Side-chain replacements in an antibody Fv against a PilZ domain-containing protein

The target was a PilZ domain-containing protein from Alphaproteobacteria, or one domain of it: MTRLTIRRGGTKRVRATFFADQGAGIARDLSGLALMVIDQSPNIAPPALVILPPATGGQIEVLWTDEQTAPLKGGAGRVWLTLGFENDSGEREVLPTLTFDVE

The starting Fv, with its heavy (H:) and light (L:) chains each numbered sequentially, was: VH: EVQLVQSGAEVKKPGSSVKVSCKASGGTLLNDKISWVRQAPGQGLEWMGGILPMIDYTNYAQKFQGRVTITADESTSTAYMELSSLRSEDTAVYYCARKSLLFPGSSTSWGQGTLVTVSS VL: NFMLTQPHSVSESPGKTVTISCTRSSGSIGKHSVYWYQQRPGSAPTTVIYRNRYRPSGVPDRFSGSIDSSSNSASLTISGLKTEDEADYYCQSSDSDGYYAVFGGGTKLTVL

Modelled complex:
Amino acid sequence: MTRLTIRRGGTKRVRATFFADQGAGIARDLSGLALMVIDQSPNIAPPALVILPPATGGQIEVLWTDEQTAPLKGGAGRVWLTLGFENDSGEREVLPTLTFDVE
Amino acid sequence: EVQLVQSGAEVKKPGSSVKVSCKASGGTLLNDKISWVRQAPGQGLEWMGGILPMIDYTNYAQKFQGRVTITADESTSTAYMELSSLRSEDTAVYYCARKSLLFPGSSTSWGQGTLVTVSS
Amino acid sequence: NFMLTQPHSVSESPGKTVTISCTRSSGSIGKHSVYWYQQRPGSAPTTVIYRNRYRPSGVPDRFSGSIDSSSNSASLTISGLKTEDEADYYCQSSDSDGYYAVFGGGTKLTVL
């Protein structure tokens, strides 16, 4: 499992690419999907979310500003984030939860 | 809640430029797409362009490409639309509109509109 | 490049139901969120439906939105019509980029 980190007082950007076929390098078409926070740890404000243009490129970006990360507490602190997609029929896909160790 | 307040009405001569502001009170532009939409007298709504401040992404309708510039100032939570080389046909009410990218339940918020009159 | 086509006007009596169509000329209606706006004379537009079917807080549940992939169209349905519903209604959608938008031509609703 690859560990993710978030540094107190630092800007945190996470970019992810979704694939329709990862072996063939075919990006998932995110057109018509809404990206949202399904659930998250209460120790940080919700991040900014965007599906990067073009939506056919399968890419999203998550952003916490330095102001949002500044109040985080170190030690055993963690930030967790569960994102989801909602399609044009209202059906929701819940993505795997991301966990960040606070540094 | 976020409210959008636009700058006041303007009277302009052909060939000049106008810059309309749109201030988001009580919020930030970071999680928003800001669009500019105009409505000529007795006509429908016409999309001019938009900005996504989070990634500094701007796009424009082909009709306005080269004449419109849309910008945002995060420190003041204010978006701007500048339209150059004004013609009488540019007489319209200009609206800013905000769509949140954070929550799927977010509706579009509209500014009150800014009348720009272009006359010789 | 695409267009959204709406009927120019519709009318109906109070208490009845109307449906306003919005037909997309190219590209799939279901791949791009549809928004519906109400505009009363002299006022800024307000949102009555976002992302195809959802109502903002304060919009009565007699307003509903739907899409139909077979006709490549969206619909705004207003049941239990009230005289206060008399307004212009615009649909909006986008291209494959998701950030270039187009408005329909607008529909004048008269409640008689």

All structures and effects on binding described here were predicted by computation, and none was measured in a laboratory.

Mutant 1. H:L102W/L:D97M was a poorer predicted binder than the starting design, which remained the running best. In CDR-H3, H:L102 had only grazed target P46, P47 and L49, whereas tryptophan rested against P46. In CDR-L3, methionine exchanged the aspartate's contact with target P53 for V50 and I51. Both new side chains found partners, so the contacts did not explain the decline.

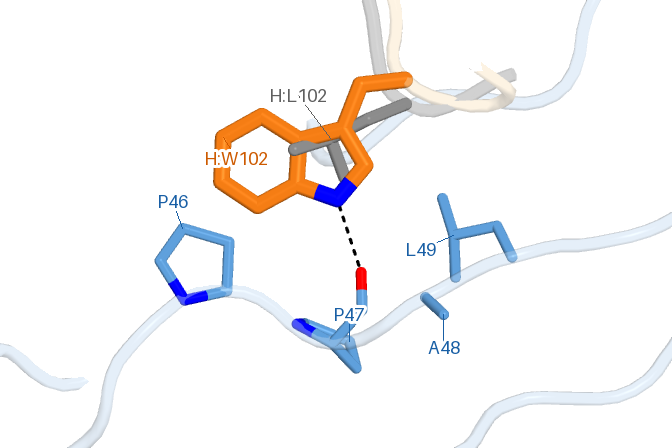
H:L102W beside target P46, P47 and L49, with the old side chain in gray, the new one in orange and target residues in blue. Each close-up shows one of several predicted models, with close polar atoms joined by dashes; only those that persist from model to model count as bonds in the text.

Mutant 2. With H:L52R/L:Y54R, predicted affinity decreased sharply. H:L52 had lain against target V50, and L:Y54 had hydrogen-bonded to target E86. The mutant could not be placed reliably on the target. A charge beside the nonpolar valine may have been costly, but the two replacements were not separated.

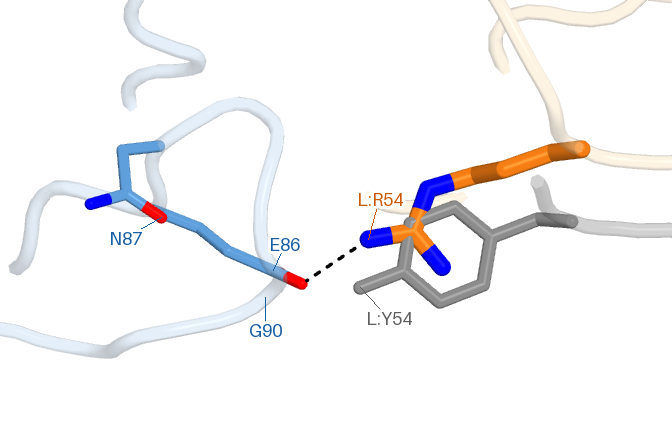
L:Y54R with target E86, N87 and G90.

Mutant 3. H:Y57E/H:L102K came out behind in the prediction. The ring of H:Y57 had leaned on target P53, while glutamate found no lasting partner. Lysine reached target P46, and framework residue L:I67 lost its contact with target D88. Aromatic rings pack well on proline, so removing the tyrosine plausibly contributed.

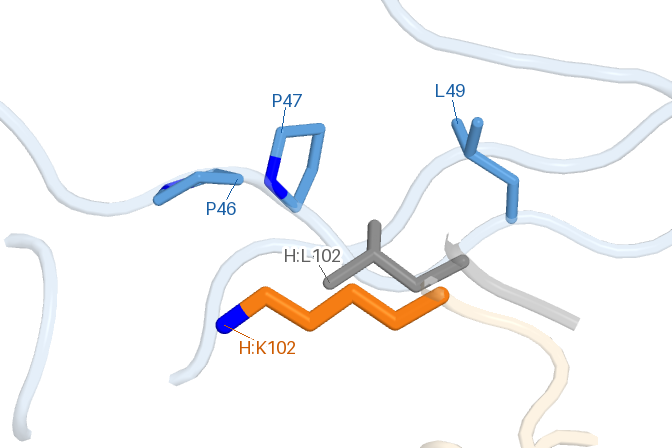
H:L102K near target P46, P47 and L49.

Mutant 4. H:M54L/L:R53L was predicted to be strongly deleterious. H:M54 had nestled among target A48, L49, V50, E61, V62 and L63, across two strands. L:R53 had hydrogen-bonded to the backbone of target D88 and touched S89. No dependable model of the complex emerged. Branched leucine may have fitted the strands less well than flexible methionine, although losing the arginine could also have mattered.

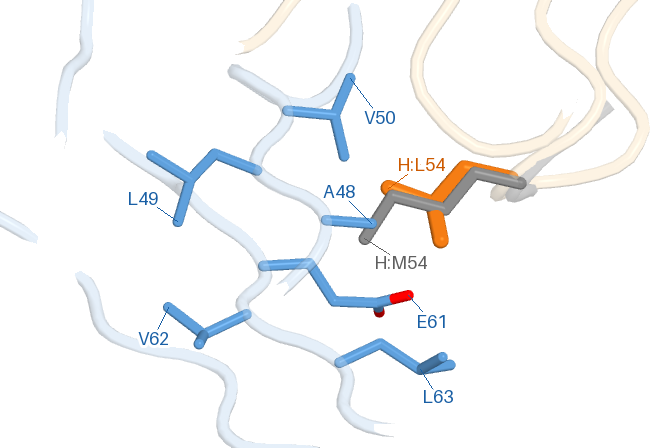
H:M54L with target A48 to V50 and E61 to L63.

Mutant 5. Predicted affinity decreased with H:L30Y/L:Y54D. The new tyrosine kept the leucine's contact with target L63 and added a hydrogen bond to target R13, while CDR-H3 gained contacts with target A48 and L49. Aspartate, however, gave up the bond from L:Y54 to target E86, and packing elsewhere on target V62, D88 and S89 disappeared. A negative charge near the acidic E86 and D88 may have outweighed the gains.

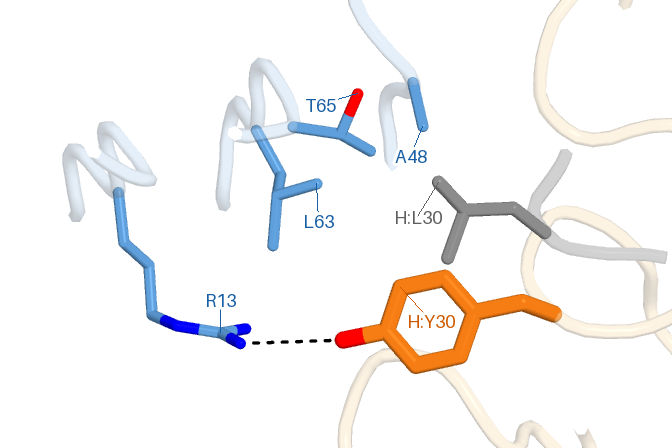
H:L30Y beside target R13, A48, L63 and T65.

Mutant 6. The single replacement H:M54D gave a far poorer predicted binder, for which no reliable binding position was found. Methionine had covered a largely nonpolar patch that also included target E61. Aspartate was probably too short to cover it, costly to remove from water and repelled by the glutamate.

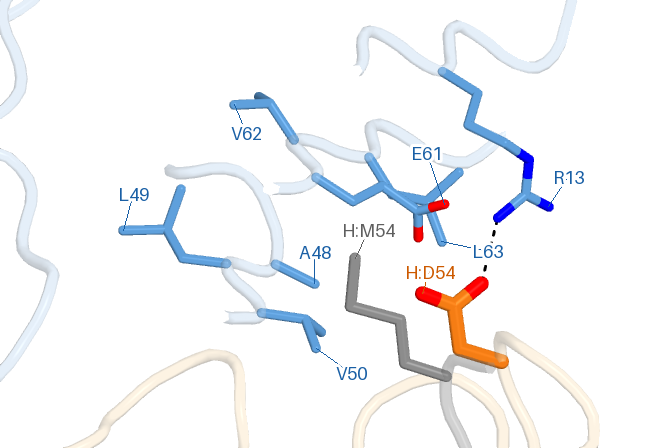
H:M54D with target R13, A48 to V50 and E61 to L63.

Mutant 7. L:R53N/L:S96M fell far behind in the prediction. L:R53 had engaged target D88 and S89, whereas L:S96 had merely brushed target S31 and A55. The modelled complex was too uncertain to show new contacts. Either the loss of positive charge near an acidic loop or the added bulk in CDR-L3 could have been responsible.

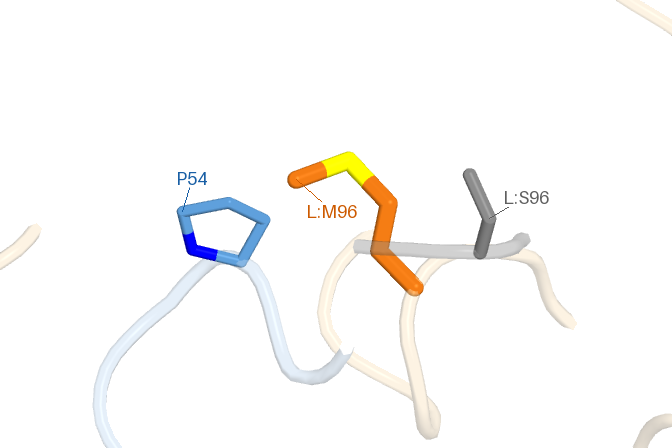
L:S96M near target P54.

Mutant 8. L:R51L alone greatly decreased predicted affinity. This CDR-L2 arginine had formed a salt bridge with target E86 and lain against target A34. With leucine, the Fv had no trustworthy placement. Leucine could offer nonpolar surface but no partner for a carboxylate, which suggested that the arginine's charge and reach mattered.

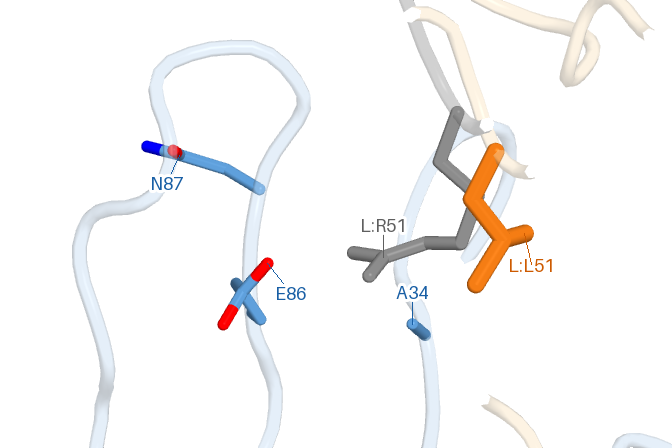
L:R51L with target A34, E86 and N87.

Mutant 9. H:G105R was predicted to be beneficial and became the running best. Glycine had made no persistent contact, whereas arginine extended from CDR-H3 to form a salt bridge with target E86, despite lying near the positive target R92. H:N31 gained a hydrogen bond to the backbone of target L49, and H:L102 and H:P104 settled against target L49 and A34, respectively. These gains apparently outweighed the lost bond from L:Y54 to target E86 and the lost contact of L:I67 with target D88.

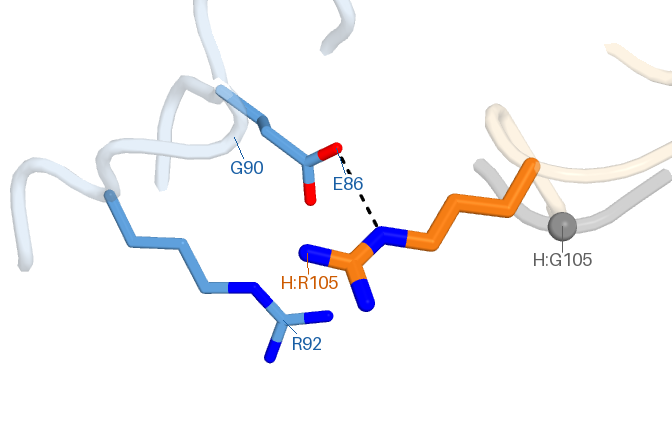
H:G105R beside target E86, G90 and R92.

Mutant 10. L:D97S was a poorer predicted binder than the new running best. Serine touched target P54 just as aspartate had. Elsewhere, H:L101 gained contact with target V50 as H:I55 lost it, and L:Y54 lost a hydrogen bond to the backbone of target D88. Nothing at the replaced position accounted for the result.

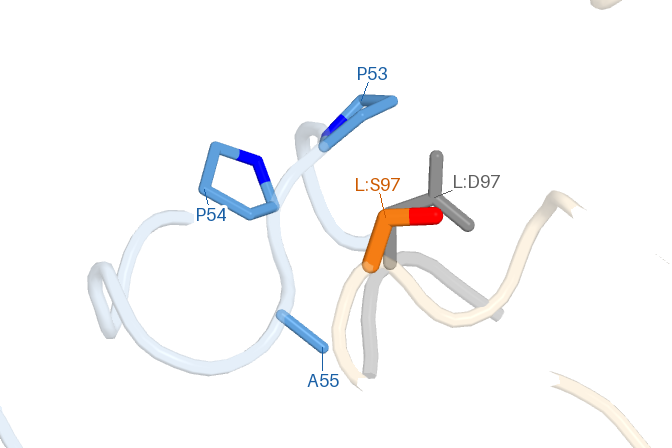
L:D97S with target P53, P54 and A55.

Mutant 11. H:M54F/L:R53K brought a large decrease in predicted affinity. Phenylalanine touched the same six strand residues as methionine, but a hydrogen bond from this position's backbone to target R13 vanished, as did the bond from H:N31 to target L49. Lysine kept the arginine's charge yet scarcely reached target D88 and S89. Preserving chemical class was evidently not enough at one or both positions.

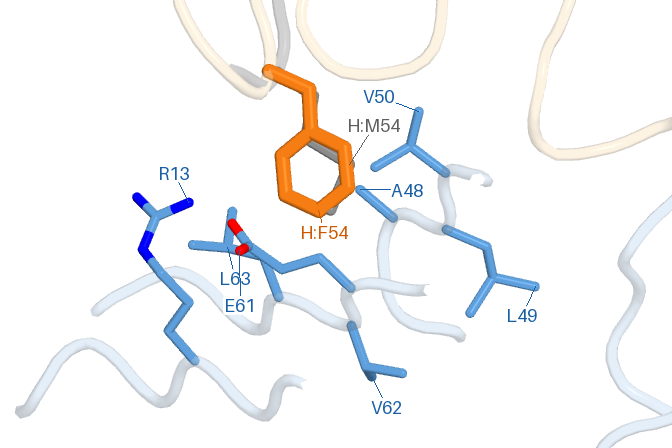
H:M54F among target R13, A48 to V50 and E61 to L63.

Mutant 12. L:R51K/L:R53E was a much poorer predicted binder. The arginines had supplied a salt bridge to target E86 and hydrogen bonds to the backbone of target E86, N87 and D88. Their replacements only skimmed D88. L:S33 gained a bond to that aspartate, but H:N31, L:N52 and L:Y54 all lost bonds to the target. Lysine probably could not reproduce arginine's spread of hydrogen bond donors, and glutamate may have been repelled by the acidic loop.

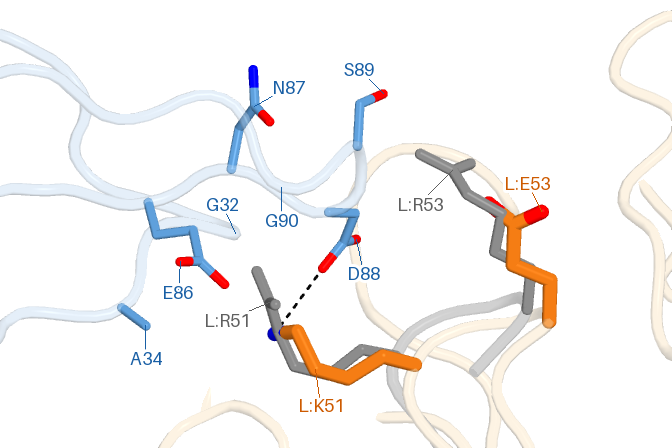
L:R51K/L:R53E with target G32, A34 and E86 to G90.

Mutant 13. L:N52S was predicted to be about neutral, leaving the running best unchanged. Serine preserved the asparagine's hydrogen bond to target D88, though not its packing. D88 also acquired a hydrogen bond from L:S33 and a salt bridge with L:R51, while H:L102 came away from target L49. The gains and losses seemed to cancel.

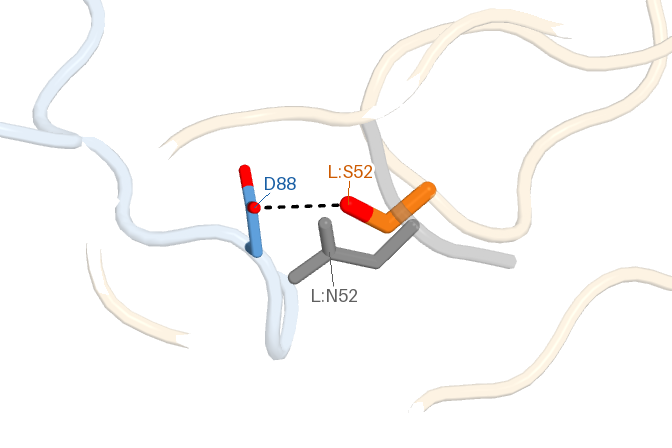
L:N52S beside target D88.

Mutant 14. H:K33A/L:D97S came out ahead in the prediction, and both replacements joined H:G105R in the running best. Neither H:K33 nor the alanine held a steady contact, and serine only grazed target P53 to A55, where aspartate had rested on P54. H:L101 gained contact with target V50, and H:N31 lost its bond to target L49. Since L:D97S alone had been deleterious in the same background, H:K33A appeared to make the difference, by itself or together with the serine. The contacts did not reveal why.

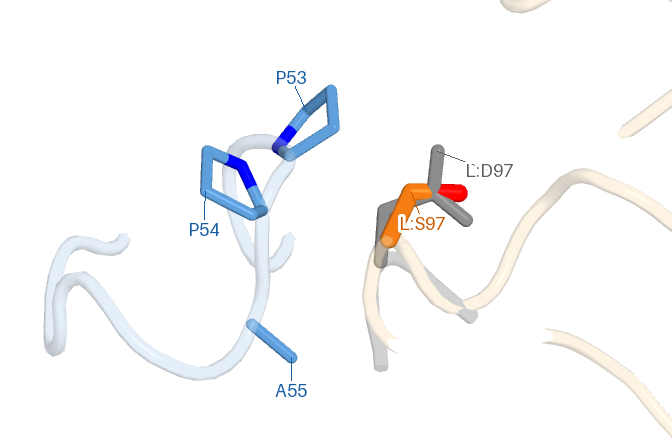
L:D97S near target P53, P54 and A55.

Mutant 15. H:M54F/L:S96G came out far behind the running best in the prediction. Phenylalanine again met the same strand residues, but H:I55, H:L102 and L:Y54 lost their packing on target P53, L49 and D88, respectively. Glycine forfeited a hydrogen bond between the backbones of L:S96 and target A55, although L:K31 gained contact with target S31. The rigid ring may have displaced its neighbours, or glycine may have loosened CDR-L3. Neither replacement was tested alone.

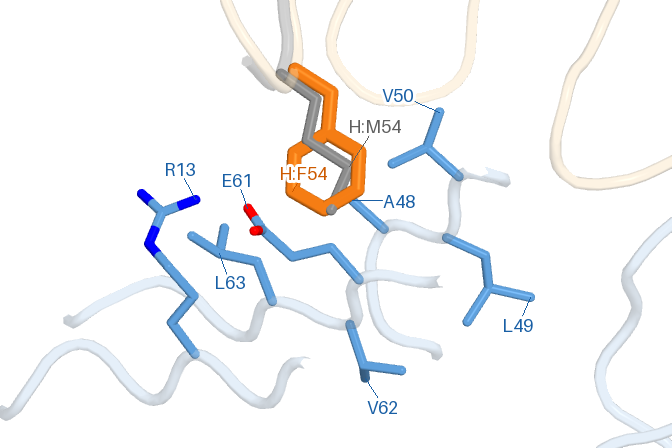
H:M54F with target R13 and the strand residues A48 to V50 and E61 to L63.

Mutant 16. Predicted affinity increased with L:N52S/L:Y54R, and both replacements were kept. Arginine traded the tyrosine's hydrogen bonds to the backbone of target D88 and G90 for a salt bridge with target E86. Serine retained the asparagine's bond and packing with D88, which again gained L:S33 and L:R51 as partners, while L:R53 lost its bond to the D88 backbone. L:N52S had been neutral in an earlier background, so added positive charge was a likely, though not isolated, cause. The result also pointed toward H:L52R as the liability in mutant 2.

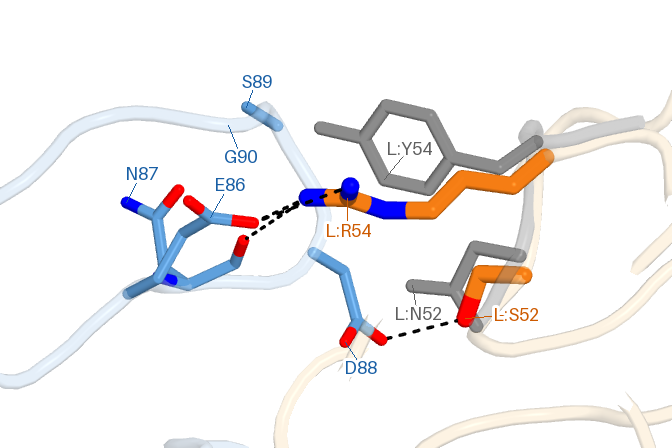
L:N52S/L:Y54R beside target E86 to G90.

The best design overall carried H:K33A/H:G105R/L:N52S/L:Y54R/L:D97S. It was a far better predicted binder than the starting Fv, and its interface was modelled with confidence.

Its sequence was: VH: EVQLVQSGAEVKKPGSSVKVSCKASGGTLLNDAISWVRQAPGQGLEWMGGILPMIDYTNYAQKFQGRVTITADESTSTAYMELSSLRSEDTAVYYCARKSLLFPRSSTSWGQGTLVTVSS VL: NFMLTQPHSVSESPGKTVTISCTRSSGSIGKHSVYWYQQRPGSAPTTVIYRSRRRPSGVPDRFSGSIDSSSNSASLTISGLKTEDEADYYCQSSDSSGYYAVFGGGTKLTVL

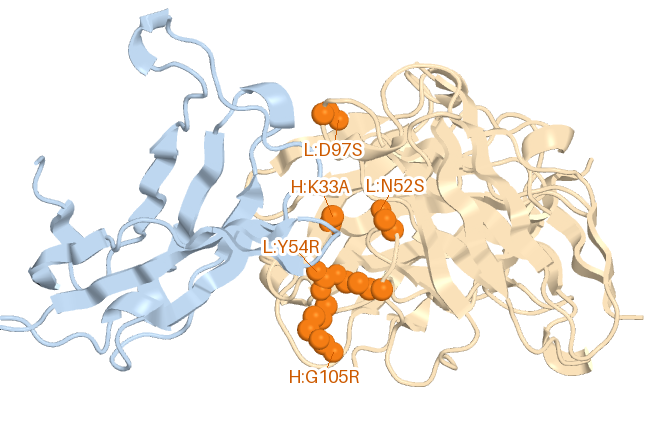
The whole final complex, with the target in pale blue, the binder in pale orange and the side chains that differ from the start as orange spheres.

The predictions favored a binder that met two different surfaces. On the target's strands and adjoining loop, they favored nonpolar packing centred on H:M54, whose flexible side chain spanned target A48 to V50 and E61 to L63. H:L30, H:L101 and H:L102 extended that cover, while H:I55, H:Y57 and L:Y99 gathered around target P53.

At the acidic target E86 and D88, they favored arginines supported by small hydrogen-bonding side chains: L:R51 and L:R54 for salt bridges, L:S33 and L:S52 for hydrogen bonds, and L:R53 alongside at target S89. H:R105 helped when introduced, although its salt bridge was not among the final contacts. L:K31 paired with target D29, and L:S96 and L:S97 bonded backbone to backbone with target A55, with L:S97 favored only in the company of H:A33.

The clearest things to avoid, according to the predictions, were aspartate in place of H:M54 and leucine in place of L:R51. Paired replacements argued less directly against leucine or phenylalanine at H:M54, charged residues at H:L52 or H:Y57, acidic residues in CDR-L2, and giving up L:R51 or L:R53, even for lysine.